The most distinctive residue of this site was a glutamate near the end of a helix, which the starting antibody held between an arginine and a lysine. The target was a glutaredoxin domain-containing protein from Blepharisma stoltei, and the binder was an antibody Fv. All structures and outcomes here came from a model that predicts structure, and none was verified by experiment.

Target sequence: MIKLFLRNFTHSFEQKQMALSLIESNPVIMFSRTTCPYCMQTKSVFKKMEIQPKIIEVDTEKEGDSIKSALKEITNQPTVPNIFIGGIHVGGYDELSEGLTSGSIQKKLKESKVPFKDIQR

Starting design: VH: EVQLVESGGGLVQPGRSLRLSCAASGFTVSDYAMHWVRQAPGKGLEWVSGIRVINGKKGYADSVKGRFTISRDNAKNSLYLQMNSLRAEDTALYYCAKDSGKGGWPNGGMDVWGQGTMVTVSS VL: DIQMTQSPSSVSASVGDRVTITCRATQGIFDFLAWYQQKPGKAPKLLIYAASKLQSGVPSRFSGSGSGTDFTLTISSLQPEDFATYYCQQNLMSPHTFGGGTKVEIK

Structure prediction before any mutation:
């Protein structure tokens, strides 16, 4: 019991640190599934903006399930796409679209020194 | 032209301190993650320390944690490694390296290296 | 800490040979893997980043593959200037550990 309990604390901490490293190491990162329609739309938006996001396909990656669990804990968002810009949680496709309309996404990109082509919606 | 030039190496006794400097030209040091990597004579590469743009977050190899401190001076466009409580196993050629990631994001790989500065720790 | 194991530690090869070097991580690192070349008395040179992306100015005979824990550097046709020591490095998590190196020598 004590061994299992300590193992679970160590495992959860390591998974959370891995997710944070991904978020903090990439100016634009999206967590995705290869078959998700909103993930495909999000990739299309970034392509139009001439942004090359880091993409983590949680359905094909060895650590994918661990990363999903950590992201749910960090952001309270269990779903993909799960988008971060400049280390700041944006949310999914709807939040990206809303932020492009309001200009909040463009502000985050500028603050993170990410070159982009502006596409107002 | 992008360049990194290390200095401050030398022969020191165990337990002493030494400060390495790395002067950057052709880019702004605060825009990129920066690293120290060492290589003991005849041995492989060992990552020693790194500093990120975001929050100035610093990392250290376990072998140097608590003894070495990485820092940068943006006014002088320079990176530093303060090495305290030096040991014989710290003897190595110390490289300064720039990460390729734009906006200070560290995971593209180290695309520019200096020539190295030699640190010898011996009684 | 994530340990990186390179294999082989050395390889003896002739000009024109295909050379394959492997690198294994003790835990998944996605594609956060770089490859470097180092010649005696010189600083390392970045060859490959993000597991498979070729650094600018690096000849196309170099290629990288893999994801997760198992990675490969391939030199499709060895040239005289390719005799060197090669290192992998993970850069997902601090400390950003290197592999032990693979020395490619002339046969």
């Amino acid at each position: 019991m004590i061994k299992l309990f300590l193992r679970n604390f160590t495992h959860s901490f390591e998974q959370k640190q891995m997710a944070l490293s991904l978020i903090e190491s990439n100016p634009v990162i999206m967590f995705s599934r290869t078959t998700c329609p909103y993930c495909m739309q999000t990739k299309s938006v970034f392509k139009k903006m001439e942004i090359q996001p880091k993409i983590i396909e949680v359905d094909t990656e060895k650590e994918g399930d661990s990363i999903k669990s950590a992201l749910k804990e960090i952001t309270n968002q269990p779903t993909v796409p799960n988008i971060f810009i400049g280390g700041i949680h944006v949310g999914g496709y709807d939040e990206l679209s809303e932020g492009l309309t309001s200009g909040s996404i463009q502000k985050k990109l500028k603050e993170s020194k990410v070159p982009f082509k502006d596409i107002q919606r | 032209e992008v360049q990194l030039v290390e200095s401050g190496g030398g022969l020191v006794q165990p337990g002493r301190s030494l400060r390495l400097s790395c002067a950057a030209s052709g880019f702004t040091v605060s825009d990129y993650a920066m690293h120290w990597v060492r290589q003991a004579p005849g041995k492989g590469l060992e990552w020693v320390s790194g500093i990120r743009v975001i929050n100035g977050k610093k990392g250290y190899a376990d072998s140097v944690k608590g003894r070495f401190t990485i820092s940068r001076d943006n006014a002088k466009n320079s990176l530093y490694l303060q090495m305290n409580s030096l040991r014989a196993e710290d003897t190595a050629l110390y490289y300064c390296a720039k990460d390729s990631g734009k906006g200070g994001w560290p995971n593209g790989g180290m695309d520019v290296w200096g020539q190295g500065t030699m640190v010898t720790v011996s009684s | 800490d994530i340990q990186m194991t390179q294999s082989p530690s050395s390889v003896s090869a002739s000009v024109g040979d295909r050379v394959t070097i492997t690198c294994r991580a003790t835990q998944g690192i996605f594609d956060f893997l770089a490859w470097y070349q180092q010649k005696p008395g010189k600083a390392p040179k970045l060859l490959i980043y993000a597991a498979s992306k070729l650094q600018s100015g690096v000849p196309s005979r170099f290629s990288g593959s893999g994801s997760g824990t198992d990675f490969t550097l391939t030199i499709s046709s060895l040239q005289p200037e390719d005799f060197a020591t090669y290192y992998c490095q993970q850069n997902l998590m601090s400390p950003h550990t290197f592999g032990g190196g693979t020395k490619v020598e002339i046969k």

Numbering runs sequentially along each chain and follows no antibody scheme. That glutamate was the target's Glu24, salt-bridged to heavy-chain Arg52 and Lys57 in CDR-H2. Nearby, heavy-chain Trp105 rested on the target's Pro27. Light-chain Phe30, Phe32 and Leu92 gathered around the target's Leu22, while light-chain Asp31 paired with its Lys54. Each trial was built on and compared with the best design so far, called the reference.

## Trial 1: heavy-chain W105Y

The heavy-chain W105Y replacement was predicted to leave affinity for the target about where it was. The tryptophan, in CDR-H3, had lain against the target's Pro27, whereas the smaller tyrosine only grazed Asn26, Pro27 and Gln52. Aromatic rings stack well on proline, but in this pose the tryptophan apparently contributed too little for the loss to register. The starting design remained the reference.

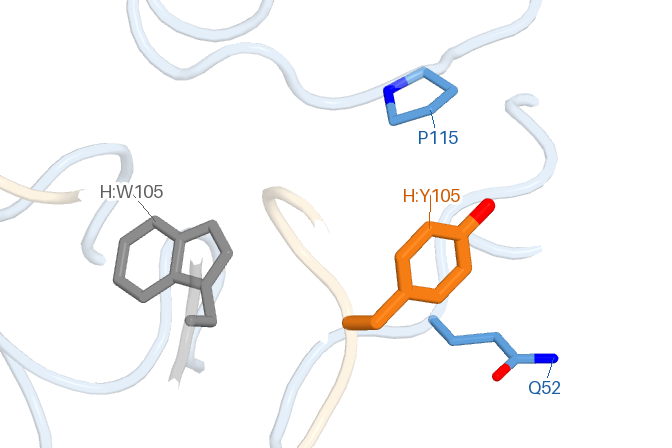
Heavy-chain W105Y with the old binder laid onto the new pose, showing the old side chain in gray, the new one in orange and the target's Gln52 and Pro115 in blue. Throughout, dashed lines are the polar contacts of just the one model drawn; the description keeps to bonds found in a majority of the models.

## Trial 2: heavy-chain N55Y

As far as predicted binding went, heavy-chain N55Y was beneficial. Neither the asparagine nor the tyrosine at this CDR-H2 position made a lasting contact with the target, so the gain had no direct explanation.

The new contacts appeared in CDR-H3, where heavy-chain Trp105 hydrogen-bonded to the backbone of the target's Ser112, and heavy-chain Asn107 to that of its Ser25. The tyrosine may have changed how the heavy chain settled against the site. This variant became the reference.

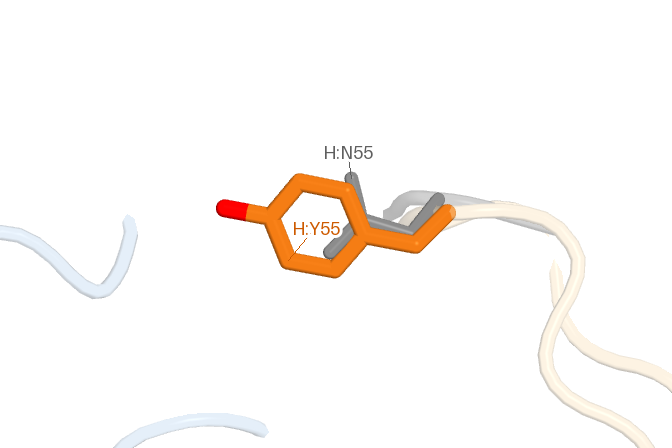
Heavy-chain N55Y, with no target residue near enough to be drawn.

## Trial 3: heavy-chain R52H and light-chain M93F

Heavy-chain R52H with light-chain M93F was computed to bind the target more weakly. The arginine had formed a salt bridge with the target's Glu24, which the shorter, mostly uncharged histidine hardly reached. In CDR-L3, the methionine had packed against the target's Gln17 and Met18, and the phenylalanine sat against Met18 and Ser21 instead.

Heavy-chain Pro106 also came away from the target's Ser25, light-chain Leu92 from its Met18, and light-chain Gly28 from its Glu63. Either the lost charge or the rigid ring could have unsettled the interface, and both replacements were dropped.

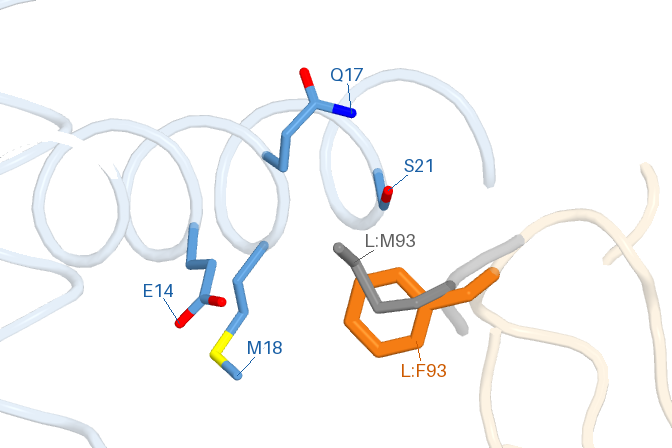
Light-chain M93F beside the target's Glu14, Gln17, Met18 and Ser21.

## Trial 4: light-chain D31Y

Binding-wise, the light-chain D31Y variant was predicted to be severely impaired. The aspartate in CDR-L1 had been salt-bridged to Lys54, on a strand of the target, and with tyrosine the model could no longer place the antibody reliably. A bulky neutral ring cannot supply that countercharge, so the ion pair was probably an important anchor, though crowding may also have mattered. The aspartate stayed.

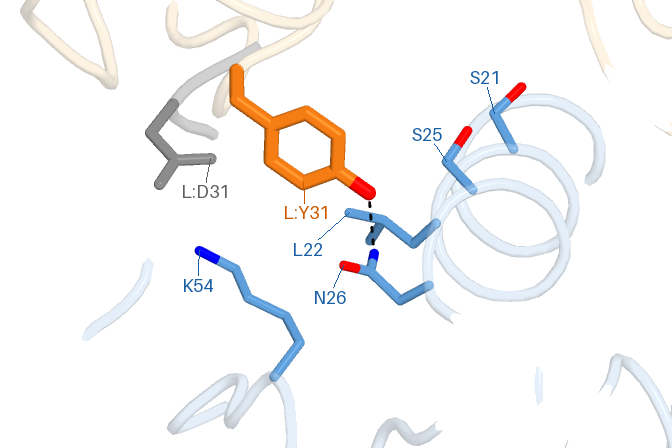
Light-chain D31Y with the target's Ser21, Leu22, Ser25, Asn26 and Lys54.

## Trial 5: heavy-chain W105Y

What heavy-chain W105Y produced on the N55Y background was much weaker predicted binding. In this reference the tryptophan lay across the target's Glu24, Ser25, Asn26, Pro27 and Gly86, and hydrogen-bonded to the backbone of its Ser112. The tyrosine variant had no trustworthy pose and was discarded.

The same replacement had been neutral in trial 1, when the tryptophan had packed against the proline alone. Once the broad indole was more fully engaged, a smaller ring apparently could not stand in for it. Tolerance at a position can change as the design around it changes.

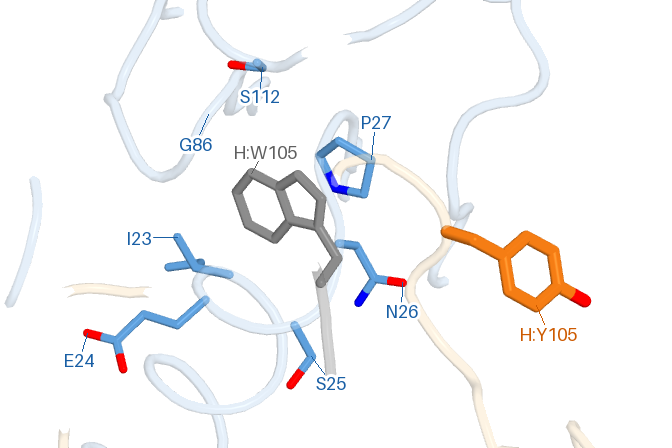
Heavy-chain W105Y laid onto the earlier design's pose, with the target's Ile23 through Pro27, Gly86 and Ser112.

## Trial 6: heavy-chain N107E and light-chain M93I

Under heavy-chain N107E and light-chain M93I, modelled affinity for the target went down. The asparagine's hydrogen bond to the backbone of the target's Ser25 disappeared, and the glutamate found no stable partner. The isoleucine still touched the target's Met18 but lacked the methionine's contact with Gln17, plausibly because a branched side chain has less reach along the helix. This trial alone could not separate the two effects, and neither replacement was kept.

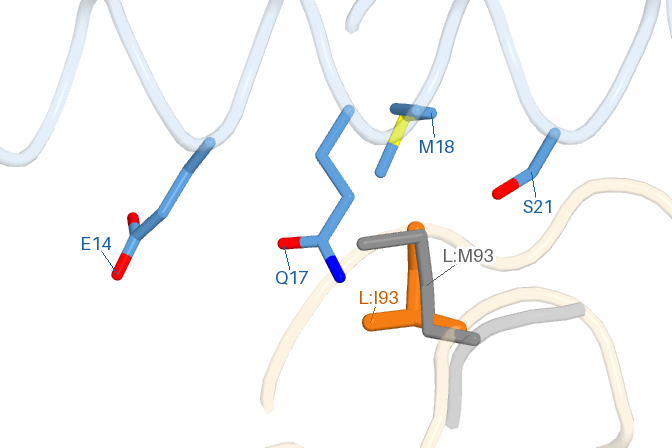
Light-chain M93I beside the target's Glu14, Gln17, Met18 and Ser21.

## Trial 7: heavy-chain N107E

On its own, heavy-chain N107E essentially spared predicted affinity for the target. The hydrogen bond to the backbone of the target's Ser25 was again lost with nothing in its place, so it seemed dispensable. That pointed to light-chain M93I as the likelier cause of the decline in trial 6, and suggested that the long, flexible methionine suited its spot. The reference did not change.

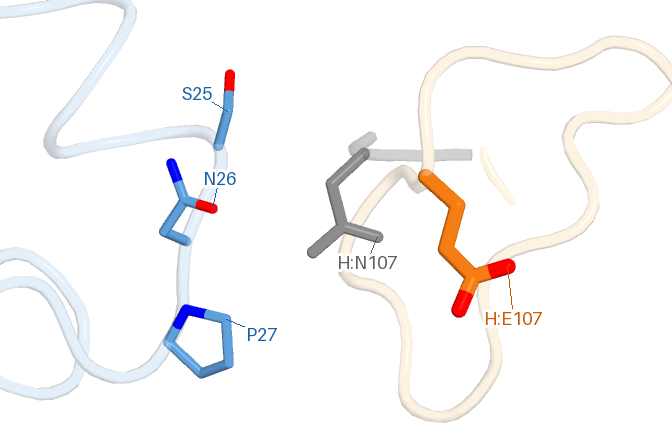
Heavy-chain N107E near the target's Ser25, Asn26 and Pro27.

## Trial 8: heavy-chain P106N and light-chain D31E

For modelled binding to the target, heavy-chain P106N with light-chain D31E was detrimental. The proline had rested on the target's Ser25, which the asparagine merely brushed. The glutamate preserved the salt bridge to the target's Lys54, but light-chain Gly28 lost its backbone hydrogen bond to Glu63 of the target.

Heavy-chain Arg52 and Lys57 gained packing against the target's Glu24, without rescuing the result. A looser CDR-H3, a CDR-L1 shifted by the longer acid, or both could have been responsible. The pair was set aside.

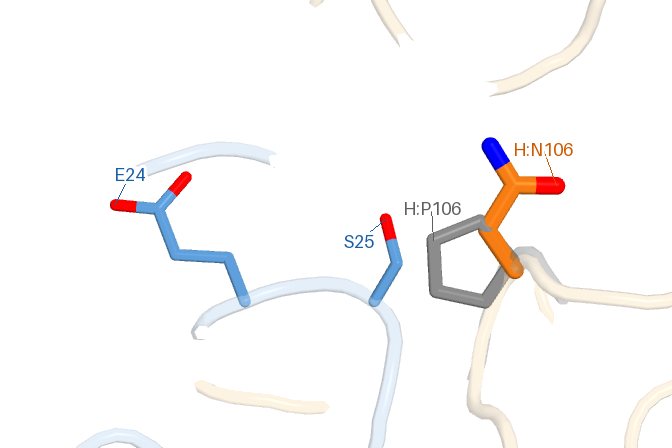
Heavy-chain P106N next to the target's Glu24 and Ser25.

## Trial 9: heavy-chain G103A and light-chain F30L

The computed result for heavy-chain G103A with light-chain F30L was far weaker binding. The glycine had only skimmed the target's Lys113, while the phenylalanine had covered a largely nonpolar patch made of its Met18, Leu22, Ile56, Glu61 and Ile67.

No dependable pose emerged, so there were no new contacts to compare. Leucine may have fitted the patch poorly, or alanine may have restricted a CDR-H3 conformation that needed glycine. Neither was carried forward.

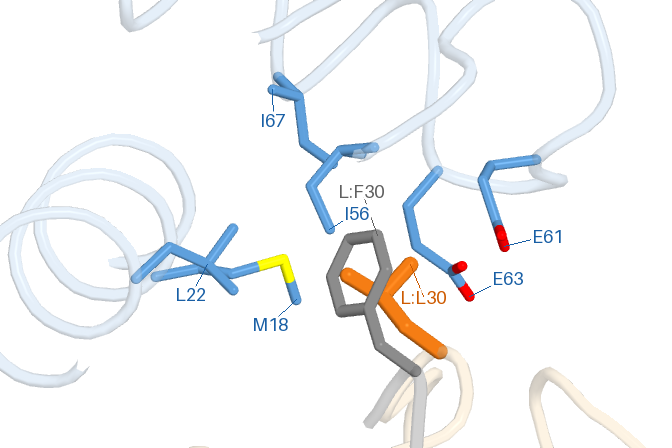
Light-chain F30L among the target's Met18, Leu22, Ile56, Glu61, Glu63 and Ile67.

## Trial 10: heavy-chain K57H and light-chain F32Q

The variant carrying heavy-chain K57H and light-chain F32Q was improved in predicted binding. The histidine hydrogen-bonded to the target's Glu24 in place of the lysine's salt bridge. Heavy-chain Arg52 gave up its own salt bridge too, and instead hydrogen-bonded to the target's Glu24 backbone and Ser25, while heavy-chain Asn107 let go of that serine. The glutamine made only glancing contact with the target's Lys54, where the phenylalanine had packed against both Leu22 and Lys54.

These contacts did not readily explain a gain. Exposed salt bridges pay a steep price for shedding water, so the hydrogen-bonded arrangement may have served as well or better, but neither replacement was tested alone. Both entered the reference.

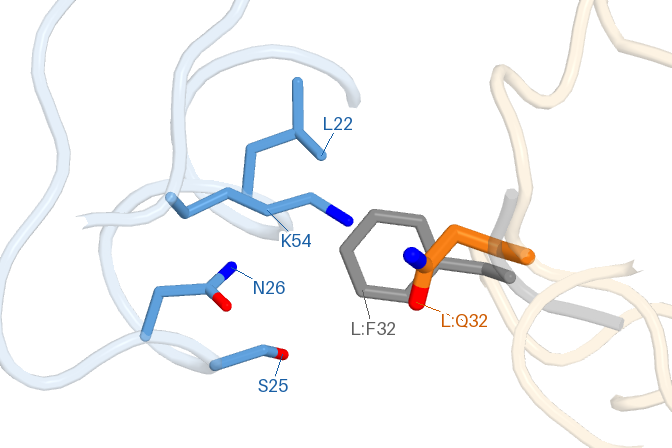
Light-chain F32Q with the target's Leu22, Ser25, Asn26 and Lys54.

## Trial 11: heavy-chain Y55I and H57S

Heavy-chain Y55I and H57S together produced weaker modelled binding. By this stage the tyrosine was leaning on the target's Glu24, and the isoleucine did the same. The serine, however, seemed too short to reproduce the histidine's hydrogen bond to that glutamate, and added packing of heavy-chain Trp105 on the target's Ser112 did not compensate. The missing bond was the most visible cost, although losing the aromatic ring could also have counted. The reference stood.

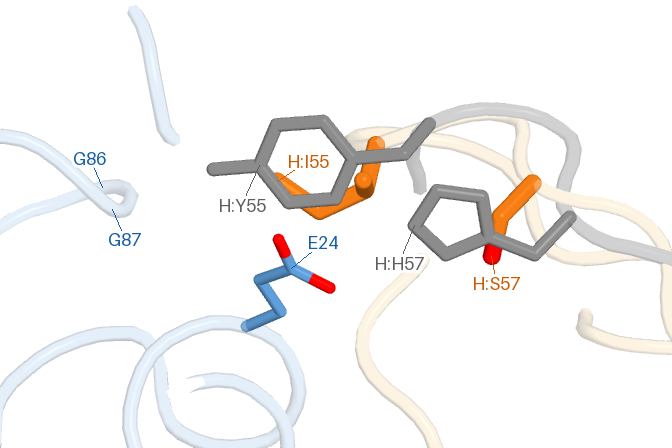
Heavy-chain Y55I and H57S near the target's Glu24, Gly86 and Gly87.

## Trial 12: heavy-chain R52N

With heavy-chain R52N, expected affinity for the target fell. The arginine's hydrogen bonds to the target's Glu24 backbone and Ser25 vanished, and the asparagine held on to nothing. Heavy-chain Asn107 regained its bond to the backbone of the target's Ser25, but that was not enough.

Even without a salt bridge, arginine seemed valuable for delivering hydrogen-bond donors at long reach, which also fitted the shorter histidine's poor contact in trial 3. The arginine was retained.

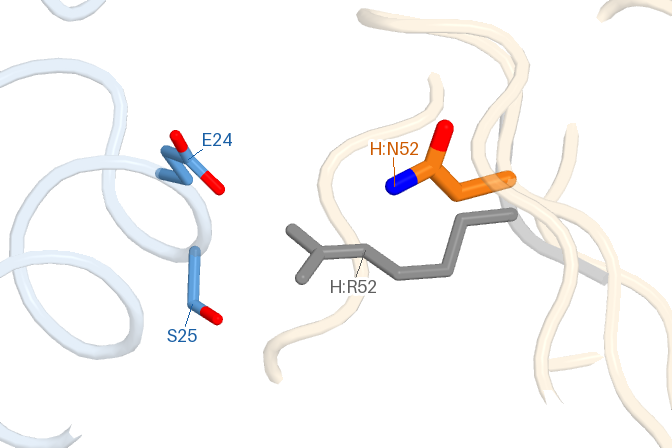
Heavy-chain R52N facing the target's Glu24 and Ser25.

## Trial 13: heavy-chain I54V and light-chain F30L

Heavy-chain I54V with light-chain F30L badly compromised predicted affinity for the target. Isoleucine and valine both sat at the fringe of the target's Glu24, with little to distinguish them. The leucine kept the phenylalanine's contacts with the target's Leu22, Ile56, Glu61 and Ile67, but lost Met18 and Glu63.

F30L had now appeared in two steep declines, which made it the natural suspect, although it was never tested by itself. Both replacements were dropped.

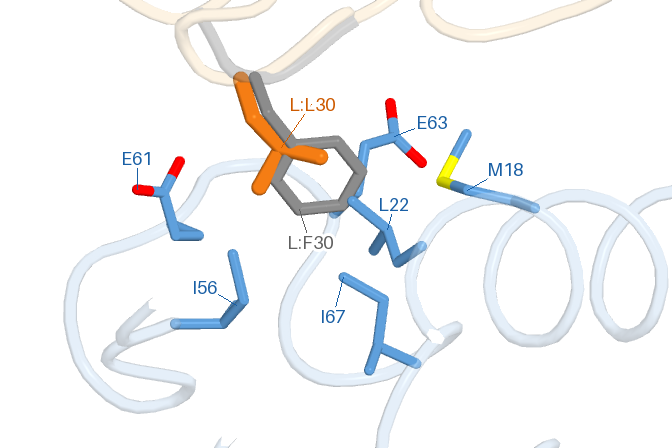
Light-chain F30L against the target's Met18, Leu22, Ile56, Glu61, Glu63 and Ile67.

## Trial 14: heavy-chain G104L and W105F

As far as computed binding was concerned, heavy-chain G104L with W105F was highly detrimental. The glycine had made no persistent contact, but the tryptophan had spanned the target's Glu24 through Pro27 and Gly86, and hydrogen-bonded to the backbone of its Ser112. The model found no convincing placement for the variant.

Phenylalanine is smaller than tryptophan and has no side-chain donor, so the result echoed trial 5. A leucine in place of glycine could equally have distorted the loop. The reference was unchanged.

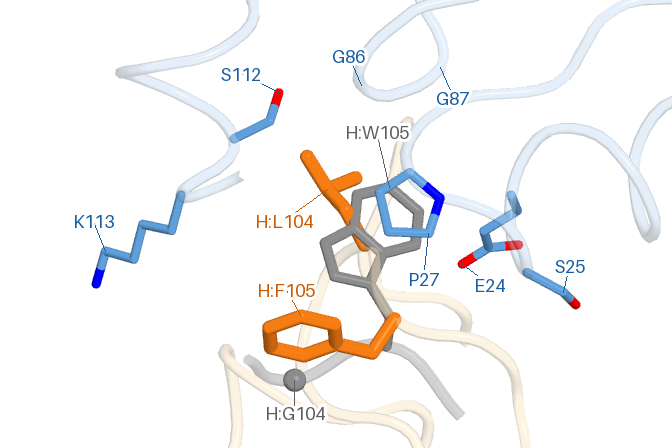
Heavy-chain G104L and W105F with the target's Glu24, Ser25, Pro27, Gly86, Gly87, Ser112 and Lys113.

## Trial 15: light-chain D31E

The computation for light-chain D31E alone gave much weaker binding. The aspartate had been paired with the target's Lys54, and with glutamate the pose became too uncertain to read.

The charge was the same, so the extra methylene was the likely problem. Glutamate had managed the salt bridge in trial 8, on an earlier reference, but that variant had also declined. Together with trial 4, this suggested that both charge and length mattered, and the aspartate stayed.

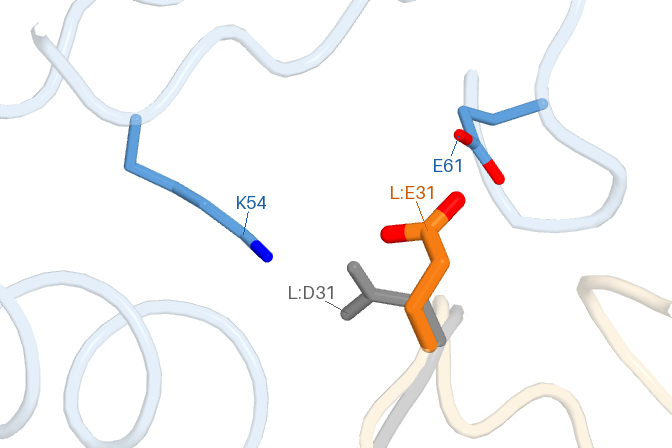
Light-chain D31E laid onto the earlier design's pose, with the target's Lys54 and Glu61.

## Trial 16: light-chain F30I and Q32Y

Binding-wise, the variant with light-chain F30I and Q32Y was predicted to be improved. The isoleucine packed against the target's Leu22, Ile56 and Glu61, giving up the phenylalanine's contacts with Met18, Glu63 and Ile67. The tyrosine, replacing a glutamine that had scarcely met the target, packed against its Leu22 and Lys54 and hydrogen-bonded to its Asn26. Heavy-chain Trp105 lost its bond to the target's Ser112 backbone.

Tyrosine offered the original phenylalanine's packing plus a polar contact, making it a plausible source of the gain, though it was not isolated. Since isoleucine covered even less of the patch than leucine had, lost coverage alone could not explain trial 13. Side-chain shape or the accompanying replacement may have made the difference. This variant became the reference.

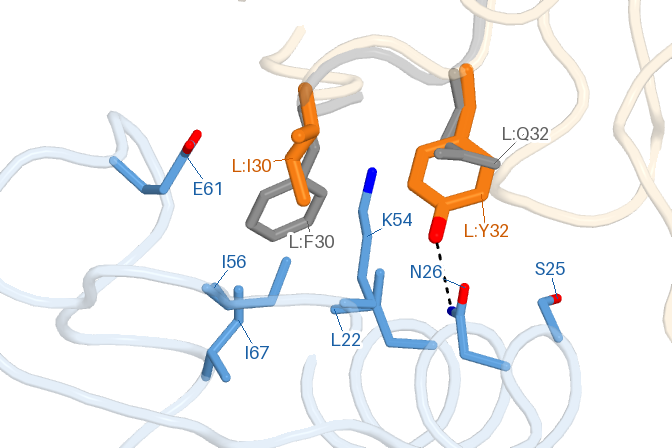
Light-chain F30I and Q32Y with the target's Leu22, Ser25, Asn26, Lys54, Ile56, Glu61 and Ile67.

## The resulting design

The best design overall was that of trial 16, which differed from the start by heavy-chain N55Y and K57H and light-chain F30I and F32Y. It was predicted to bind far better than the starting antibody, although confidence in its interface was only moderate.

Final design: VH: EVQLVESGGGLVQPGRSLRLSCAASGFTVSDYAMHWVRQAPGKGLEWVSGIRVIYGHKGYADSVKGRFTISRDNAKNSLYLQMNSLRAEDTALYYCAKDSGKGGWPNGGMDVWGQGTMVTVSS VL: DIQMTQSPSSVSASVGDRVTITCRATQGIIDYLAWYQQKPGKAPKLLIYAASKLQSGVPSRFSGSGSGTDFTLTISSLQPEDFATYYCQQNLMSPHTFGGGTKVEIK

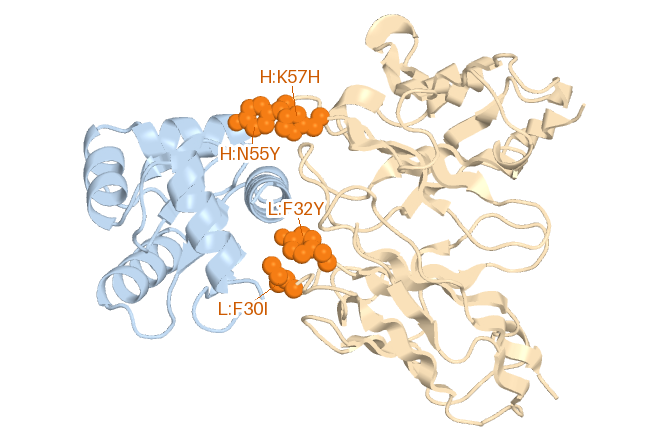
The whole final complex, with the target in pale blue, the binder in pale orange and the side chains that differ from the start as orange spheres.

## What the target wanted from a binder

Around the target's Glu24 and Ser25, the predictions favored hydrogen-bonding side chains with enough reach, namely heavy-chain Arg52 and His57. Salt bridges were not required there. Heavy-chain Tyr55 ended up packed on the target's Glu24 and bonded to its Gly87 backbone. The target's surface around Pro27 and Gly86 suited the broad ring of heavy-chain Trp105, with heavy-chain Pro106 resting on the adjacent Ser25.

At the target's Lys54, the predictions favored a short acid, light-chain Asp31. The patch around its Leu22 and Ile56 suited nonpolar packing from light-chain Ile30 and Leu92, alongside light-chain Tyr32, which also reached the target's Asn26. Flexible light-chain Met93 suited the target's Gln17 and Met18.

The predictions argued against shortening heavy-chain Arg52, shrinking heavy-chain Trp105 once it was well seated, and lengthening or neutralizing light-chain Asp31. With less certainty, since these came only in pairs, they also disfavored leucine at light-chain position 30, branched or aromatic residues at light-chain position 93, serine at heavy-chain position 57, and replacing heavy-chain Gly103, Gly104 or Pro106.